Side-chain changes in a minibinder for a Pseudofrankia DUF1203 protein

The target is a DUF1203 domain-containing protein from Pseudofrankia, or possibly one domain of it. The site combines exposed loops with neighbouring strands, and the binder is a mostly helical protein of 92 residues. All structures and binding effects here are presumably reasonable guesses from a structure prediction model, and none has been measured.

Target sequence: MTVIAAAPGPATVTYRLQPIDPGEADRLRASSPDAPRYTADVHPGYPCRQCLRDAAVGEEVVLVSHDPFTTDSPYRSASPIFLHRGGCEPPQDLTTLPAQLTGRQLSVRAFDTGAMMIDAAVIEGTSLAATLDRFFALAACDHVHVHNASRGCWATRVGRAR

Starting binder: GIKVRVESFEEILRKALKEKGFGEEKQNFHVKKANTLVENYKKWAKRHGKDPDIPHEKIVEDFLFIILSVLVSEEERKKLLKKYKKLAEKRQ

Predicted complex (target, then binder):
Amino acid sequence: MTVIAAAPGPATVTYRLQPIDPGEADRLRASSPDAPRYTADVHPGYPCRQCLRDAAVGEEVVLVSHDPFTTDSPYRSASPIFLHRGGCEPPQDLTTLPAQLTGRQLSVRAFDTGAMMIDAAVIEGTSLAATLDRFFALAACDHVHVHNASRGCWATRVGRAR
Amino acid sequence: GIKVRVESFEEILRKALKEKGFGEEKQNFHVKKANTLVENYKKWAKRHGKDPDIPHEKIVEDFLFIILSVLVSEEERKKLLKKYKKLAEKRQ
């Protein structure tokens, strides 16, 4: 008889992924008709920031400019991001950290409610959960931005779980 | 404002990258990113009544993290911050 273990749950997960808003992603697709287009020829290598998965070989992406800041901040900067050209769905589970993040070296930046940076670290992606737990233990931490460390591109915002 | 701080930042950044063996293409790539951050800071500073040429030390430290954290050690970043502070003190 196989003993059925309960699936490990994120019962104490302090964070929730907040990828680019789907409406904003659609707006960027529509408003950027001359954006560079790529057909993925390797995997991984073309990380879509809406679904947080790398495009499969043969899938098309567009490279668009996205400003992930919602508050006027001295750190405000737009970032190039890939989006699946034909659209995609955000992750169904926003508390499970995707391989797109855990498989890369990351620059992780914690911000207060005024989008002032209060802590930051460069980590291997396998340490992301622990890093997010540490940052959200800071009372002032309102949200986090996760960047791919190597080229610096923004990947996702992360907020507190309720 | 004092242009030396902006010029000193770029010069210090290029020197650090050159010492790490980065060729001109990679130096220019990172300097361009730094210049974009500086220009965004200047616009923000003007909107908020802050000095566009002399950022608060914390912002300089954060920019050094953003630009250099995967290229140089934390120790090296702290040394660069100290150099920047010494230049600012002498310019007074």

Initially, binder helix 2 meets the target loop from Asp72 to Arg76. Its Trp44 lies against Asp72, Ser73 and Pro74, Arg47 and His48 make polar contacts with Asp72, and Asn40 hydrogen bonds to the Arg76 backbone. From helix 3, Asp62 and Phe63 engage target Tyr75, Phe65 covers target Ala120 to Val122, and Ile66 rests on target Arg109. Each mutant is built from and compared with the reference, meaning the best design so far. Changes always refer to the binder.

Glu61Asn, in helix 3, makes the design more likely to bind, by the model. Neither side chain has a steady target contact, but binder Lys33 gains a hydrogen bond to the backbone of target Arg151, and binder Phe63 now touches target Pro74. Any benefit from removing the charge seems indirect. This mutant becomes the reference.

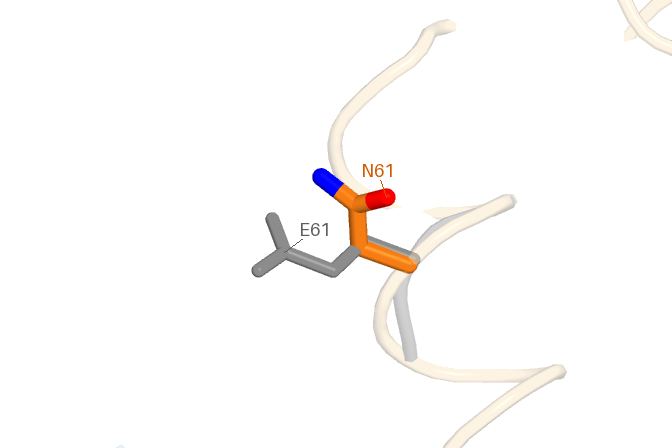
Glu61Asn, with no target residue near enough to draw; close-ups show old side chains in gray, new ones in orange and target residues in blue. Each close-up shows one of several predicted models, with close polar atoms joined by dashes; a bond that most other predictions lack is treated as absent in the text.

With Lys20Tyr/Ile66Val, the model finds binding far less likely. Position 20, in helix 1, stays off the target. The shorter Val66 sits against target Tyr75 and Met117 instead of Arg109, the binder shifts, and its Lys33, Asn40 and Lys58 lose hydrogen bonds to the target backbone. Trimming the interface side chain is a plausible cause, though neither change is tested alone.

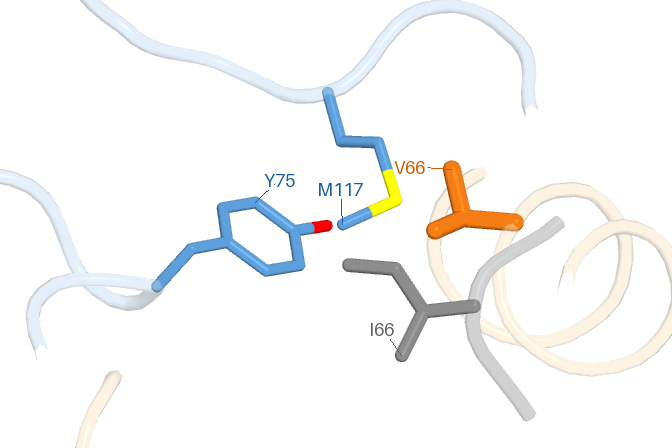
Ile66Val with target Tyr75 and Met117, the old binder superimposed on the new pose.

Arg77Leu, in helix 4, leaves the predicted chance of binding about the same. Both residues lie against target Val122, suggesting that this contact needs no positive charge. Binder Ile66 and Glu74 add contacts with target Met117 and Val122, respectively, but the reference stays.

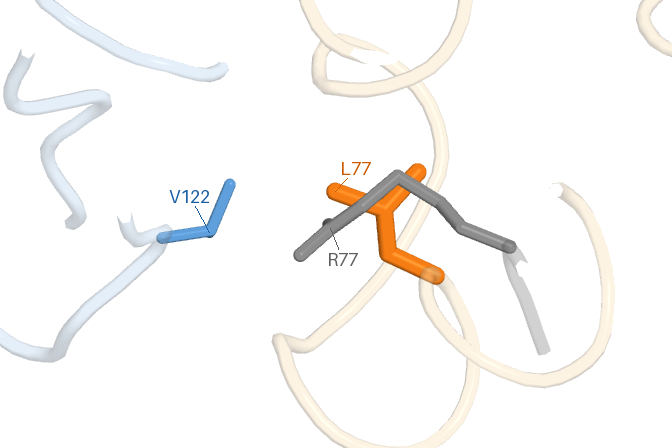
Arg77Leu beside target Val122.

Tyr41Trp, in helix 2, is less likely to bind, by the model. Tyrosine only grazes target Pro74, whereas tryptophan settles against it. However, binder Ile59 and Phe63 lose that proline, and Lys33 loses its bond to target Arg151. The larger ring may win its contact at its neighbours' expense, and it is dropped.

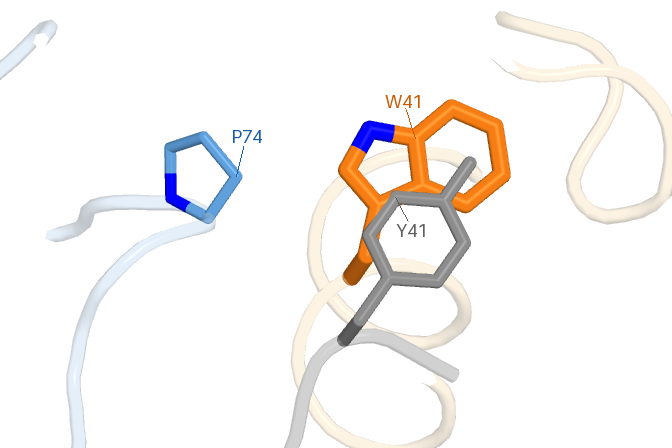
Tyr41Trp beside target Pro74.

For Tyr41His/Arg77Lys, predicted binding becomes far less likely. The old residues touch target Pro74 and Val122, but the mutant cannot be placed reliably, so its contacts are unknown. Since position 77 tolerates leucine, I would suspect the smaller, more polar ring at 41, although lysine is not cleared.

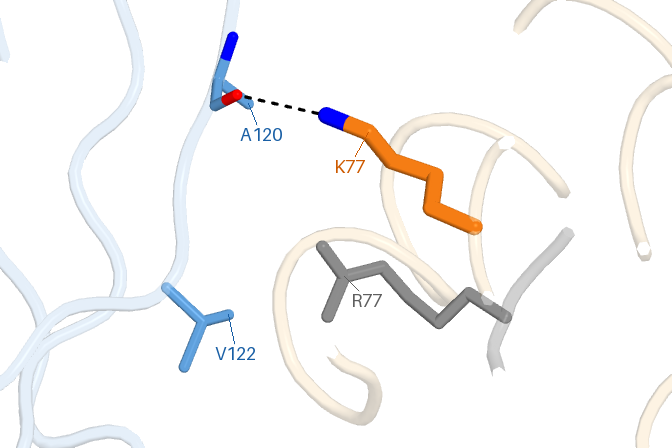
Arg77Lys with target Ala120 and Val122.

The model rates Leu13Ile/Phe22Lys/Thr36Glu/Val70Gly more likely to bind. Positions 13 and 22 have no steady target contact before or after, and position 36 gives up a marginal one with target Ser77. In the loop after helix 3, Val70 rests on target Ser150, while Gly70 only skims Gln105, Val122, Ala149 and Ser150. Binder Asn40 gains hydrogen bonds to the backbones of target Ser73 and Pro74, and packing against Arg76. Glycine may let the loop settle more comfortably, but the credit belongs to the set, and all four changes enter the reference.

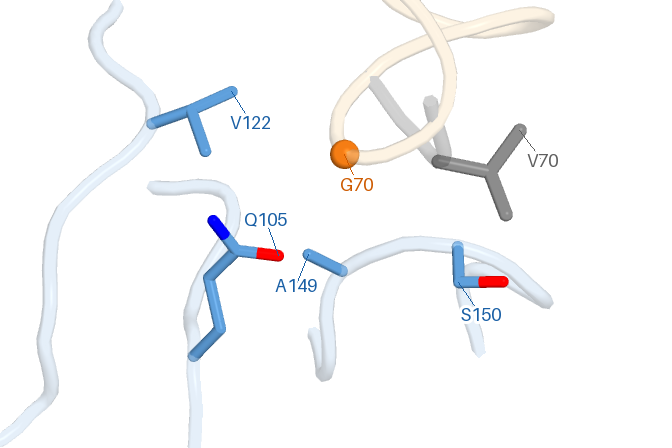
Val70Gly with target Gln105, Val122, Ala149 and Ser150.

Arg91Lys makes no real difference to the modelled likelihood of binding. It keeps the charge at a helix 4 position where neither residue holds the target, and it is not retained.

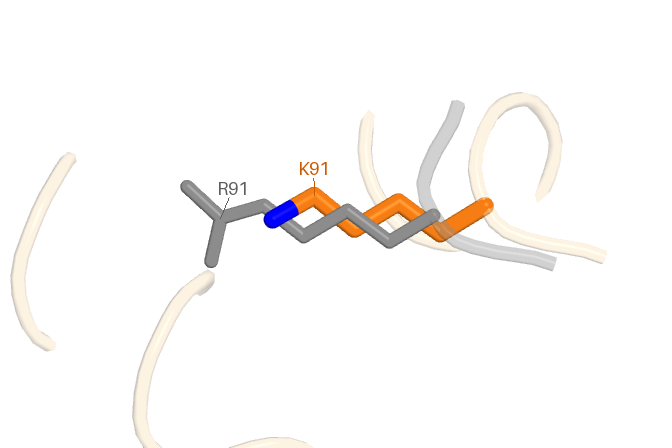
Arg91Lys, with no target residue within drawing range.

His48Asn/Leu71Tyr is about as likely to bind as the reference, by the model. Asparagine preserves histidine's hydrogen bond to target Asp72, and tyrosine lies against target Ser150 as leucine does. Each replacement appears able to do the old job, and neither is carried forward.

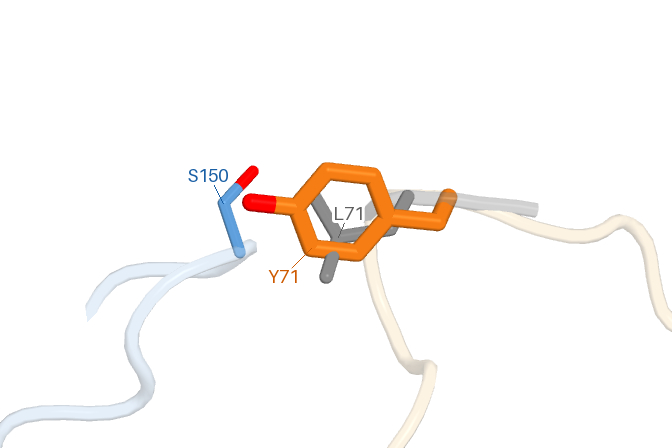
Leu71Tyr beside target Ser150.

Trp44Phe/Arg47His/Phe63Gln/Ile66Thr comes out far less likely to bind in the model, which finds no convincing placement. In the reference, Trp44 covers target Asp72 to Pro74, Arg47 forms a salt bridge with Asp72, Phe63 touches Pro74 and Tyr75, and Ile66 touches Arg109 and Met117. Shrinking a ring, largely removing a charge and making two hydrophobic residues polar probably takes away too much at once. The individual costs cannot be separated.

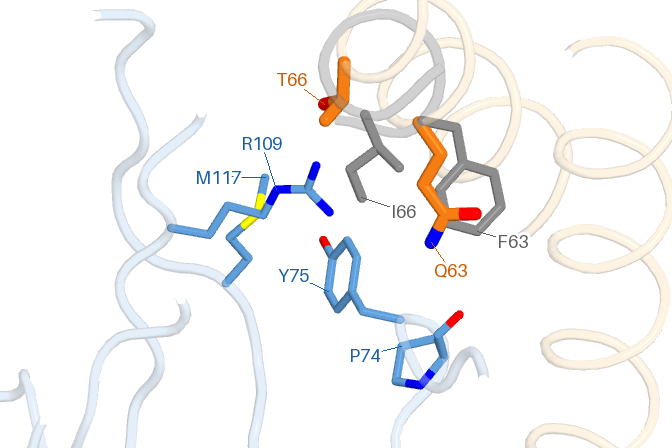
Ile66Thr and Phe63Gln, overlaid on the reference pose, with target Pro74, Tyr75, Arg109 and Met117.

The predicted odds of binding hardly move with Ile54Phe. Neither residue at this binder strand position contacts the target steadily. Binder Leu37 picks up target Tyr75 without evident benefit, so the reference stands.

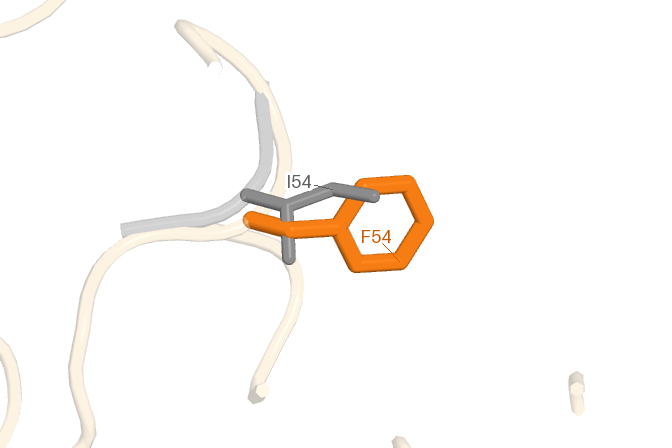
Ile54Phe, with no target residue close enough to show.

By the model, Trp44Ser/Ile66Met/Gly70Met/Leu71His is far less likely to bind. No dependable pose emerges, so I can only reason from the old contacts. Serine cannot cover target Asp72 to Pro74 as tryptophan does, and Met66 changes the shape offered to target Arg109 and Met117. Met70 adds bulk near target Val122 and Ala149, while His71 puts a polar ring where leucine meets target Ser150. Any of these could contribute.

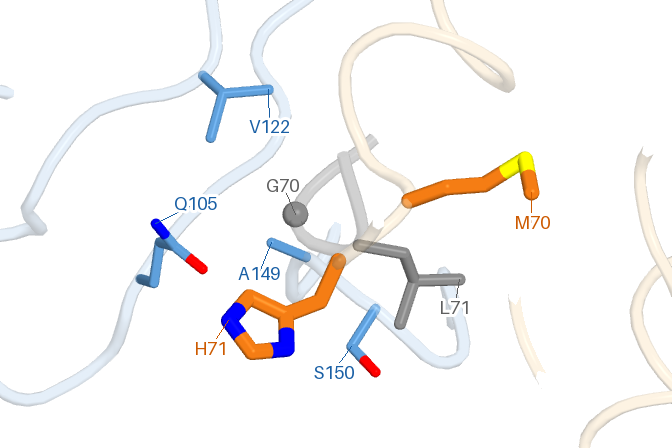
Leu71His and Gly70Met, overlaid on the reference pose, with target Gln105, Val122, Ala149 and Ser150.

Lys26Glu/Pro55Ala raises the modelled likelihood of binding. Lys26, in helix 2, hydrogen bonds to target Ser150 but sits near the similarly positive Arg151. Glu26 forms a salt bridge with that arginine, and binder Glu25 joins in. Binder Tyr41 also settles on target Pro74, while Asn40 loses its recently gained contacts. Turning repulsion into attraction is the natural explanation, although Pro55Ala, with no steady target contact, could help indirectly. Both changes join the reference.

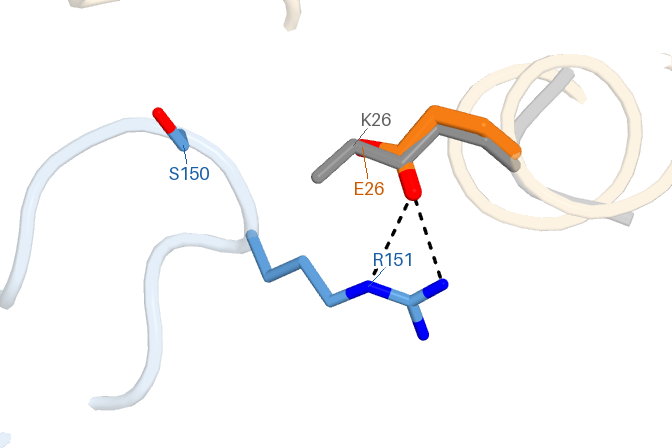
Lys26Glu with target Ser150 and Arg151.

Phe29Tyr/Phe65Tyr/Ile66Val/Gly70Val is less likely to bind, according to the model. Both tyrosines keep the old packing and add hydrogen bonds: Tyr29 to the backbone of target Arg151, and Tyr65 to target Ser107 and the Ala121 backbone. Tyr65 also reaches target Arg109, which Val66 still touches, and binder Asn40 regains some contacts. But as Val70 returns to target Ser150, binder Ser69 loses its bonds to Ser107 and Ser150, and Leu71 loses Ser150 too. The new groups may be displacing the binder loop, so extra hydrogen bonds need not mean a net gain. The set is dropped.

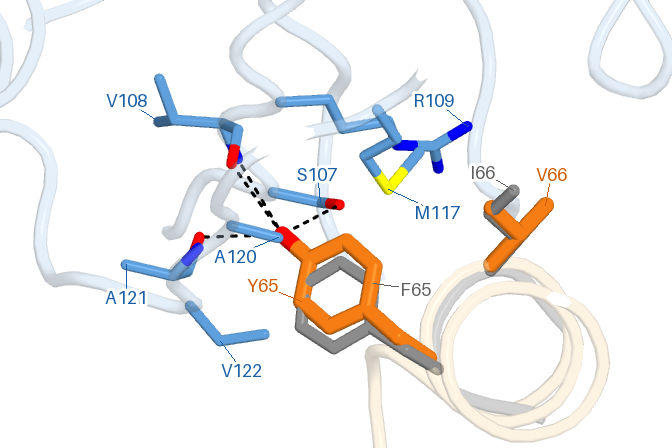
Phe65Tyr and Ile66Val with target Ser107, Val108, Arg109, Met117 and Ala120 to Val122.

With Phe29Leu, the model sees binding as about equally likely. Leucine still lies against target Arg151, but binder Glu25 and Glu26 lose their salt bridges. New hydrogen bonds, from binder Lys33 to target Ser77 and the Ala78 backbone and from Asn40 to the target Ser73 backbone, may compensate. Phe29 stays.

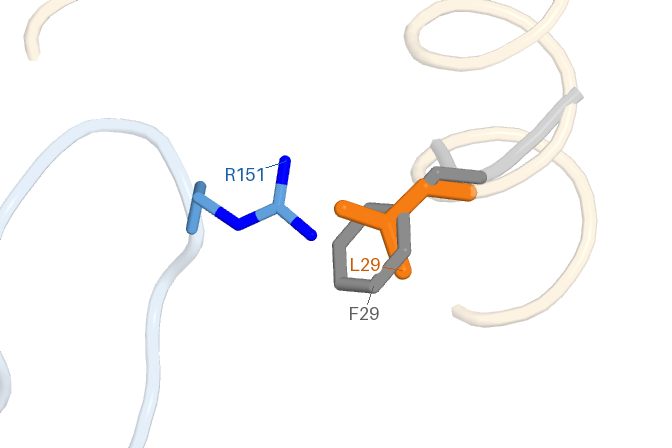
Phe29Leu beside target Arg151.

Ser69Gly also leaves the design about as likely to bind, by the model. Serine hydrogen bonds to target Ser107 and, backbone to backbone, to Ser150, whereas glycine merely brushes target Val122. Binder Leu71 loses Ser150, and Lys33 gains a bond to target Ser77. The serine's bonds look dispensable, so their loss alone may not explain the result of the mutant with two new tyrosines. The reference is unchanged.

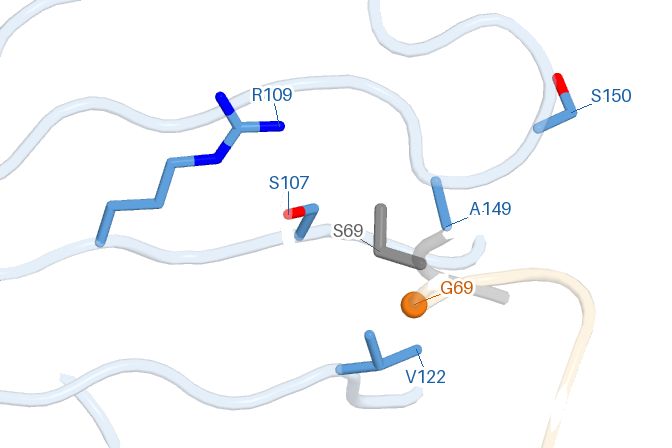
Ser69Gly with target Ser107, Arg109, Val122, Ala149 and Ser150.

The best design overall carries Leu13Ile/Phe22Lys/Lys26Glu/Thr36Glu/Pro55Ala/Glu61Asn/Val70Gly. The model places it confidently and rates it far more likely to bind than the start.

Final binder: GIKVRVESFEEIIRKALKEKGKGEEEQNFHVKKANELVENYKKWAKRHGKDPDIAHEKIVNDFLFIILSGLVSEEERKKLLKKYKKLAEKRQ

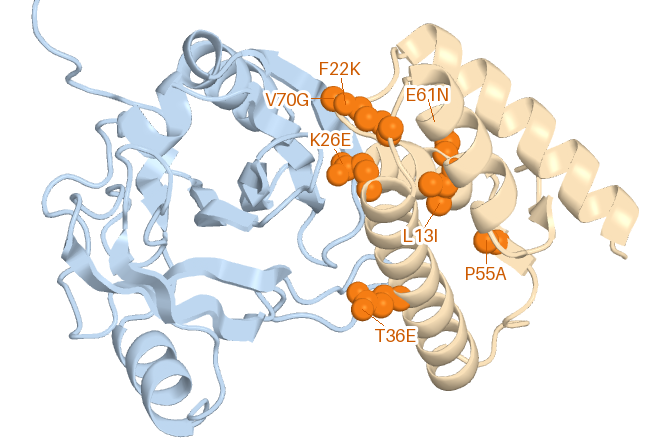
The final complex, with the target pale blue, the binder pale orange and side chains that differ from the start as orange spheres.

For this target, the predictions favor keeping a hydrophobic core: binder Tyr41, Trp44 and Phe63 around target Pro74 and Tyr75, Phe65 over target Ala120 to Val122, and Ile66 against target Arg109. Around it, they favor a positive residue at binder 47 and a hydrogen bond donor at 48 for target Asp72, with Asn40, Lys58 and Asp62 bonding to target Arg76, Met117 and Tyr75, respectively. Near target Arg151, they favor glutamates at binder 25 and 26 and a hydrophobic residue at 29, although the salt bridges seem replaceable. The best design also has Asn61 and Gly70, while 69, 71 and 77 tolerate some variation.

The predictions argue against tryptophan at binder 41 and, less directly, against a positive charge at 26, bulk at 70 and stripping several core side chains together. Every mutant altering Trp44 or Ile66 fares worse, but always alongside other changes, so the evidence supports the core as a whole more firmly than any one member.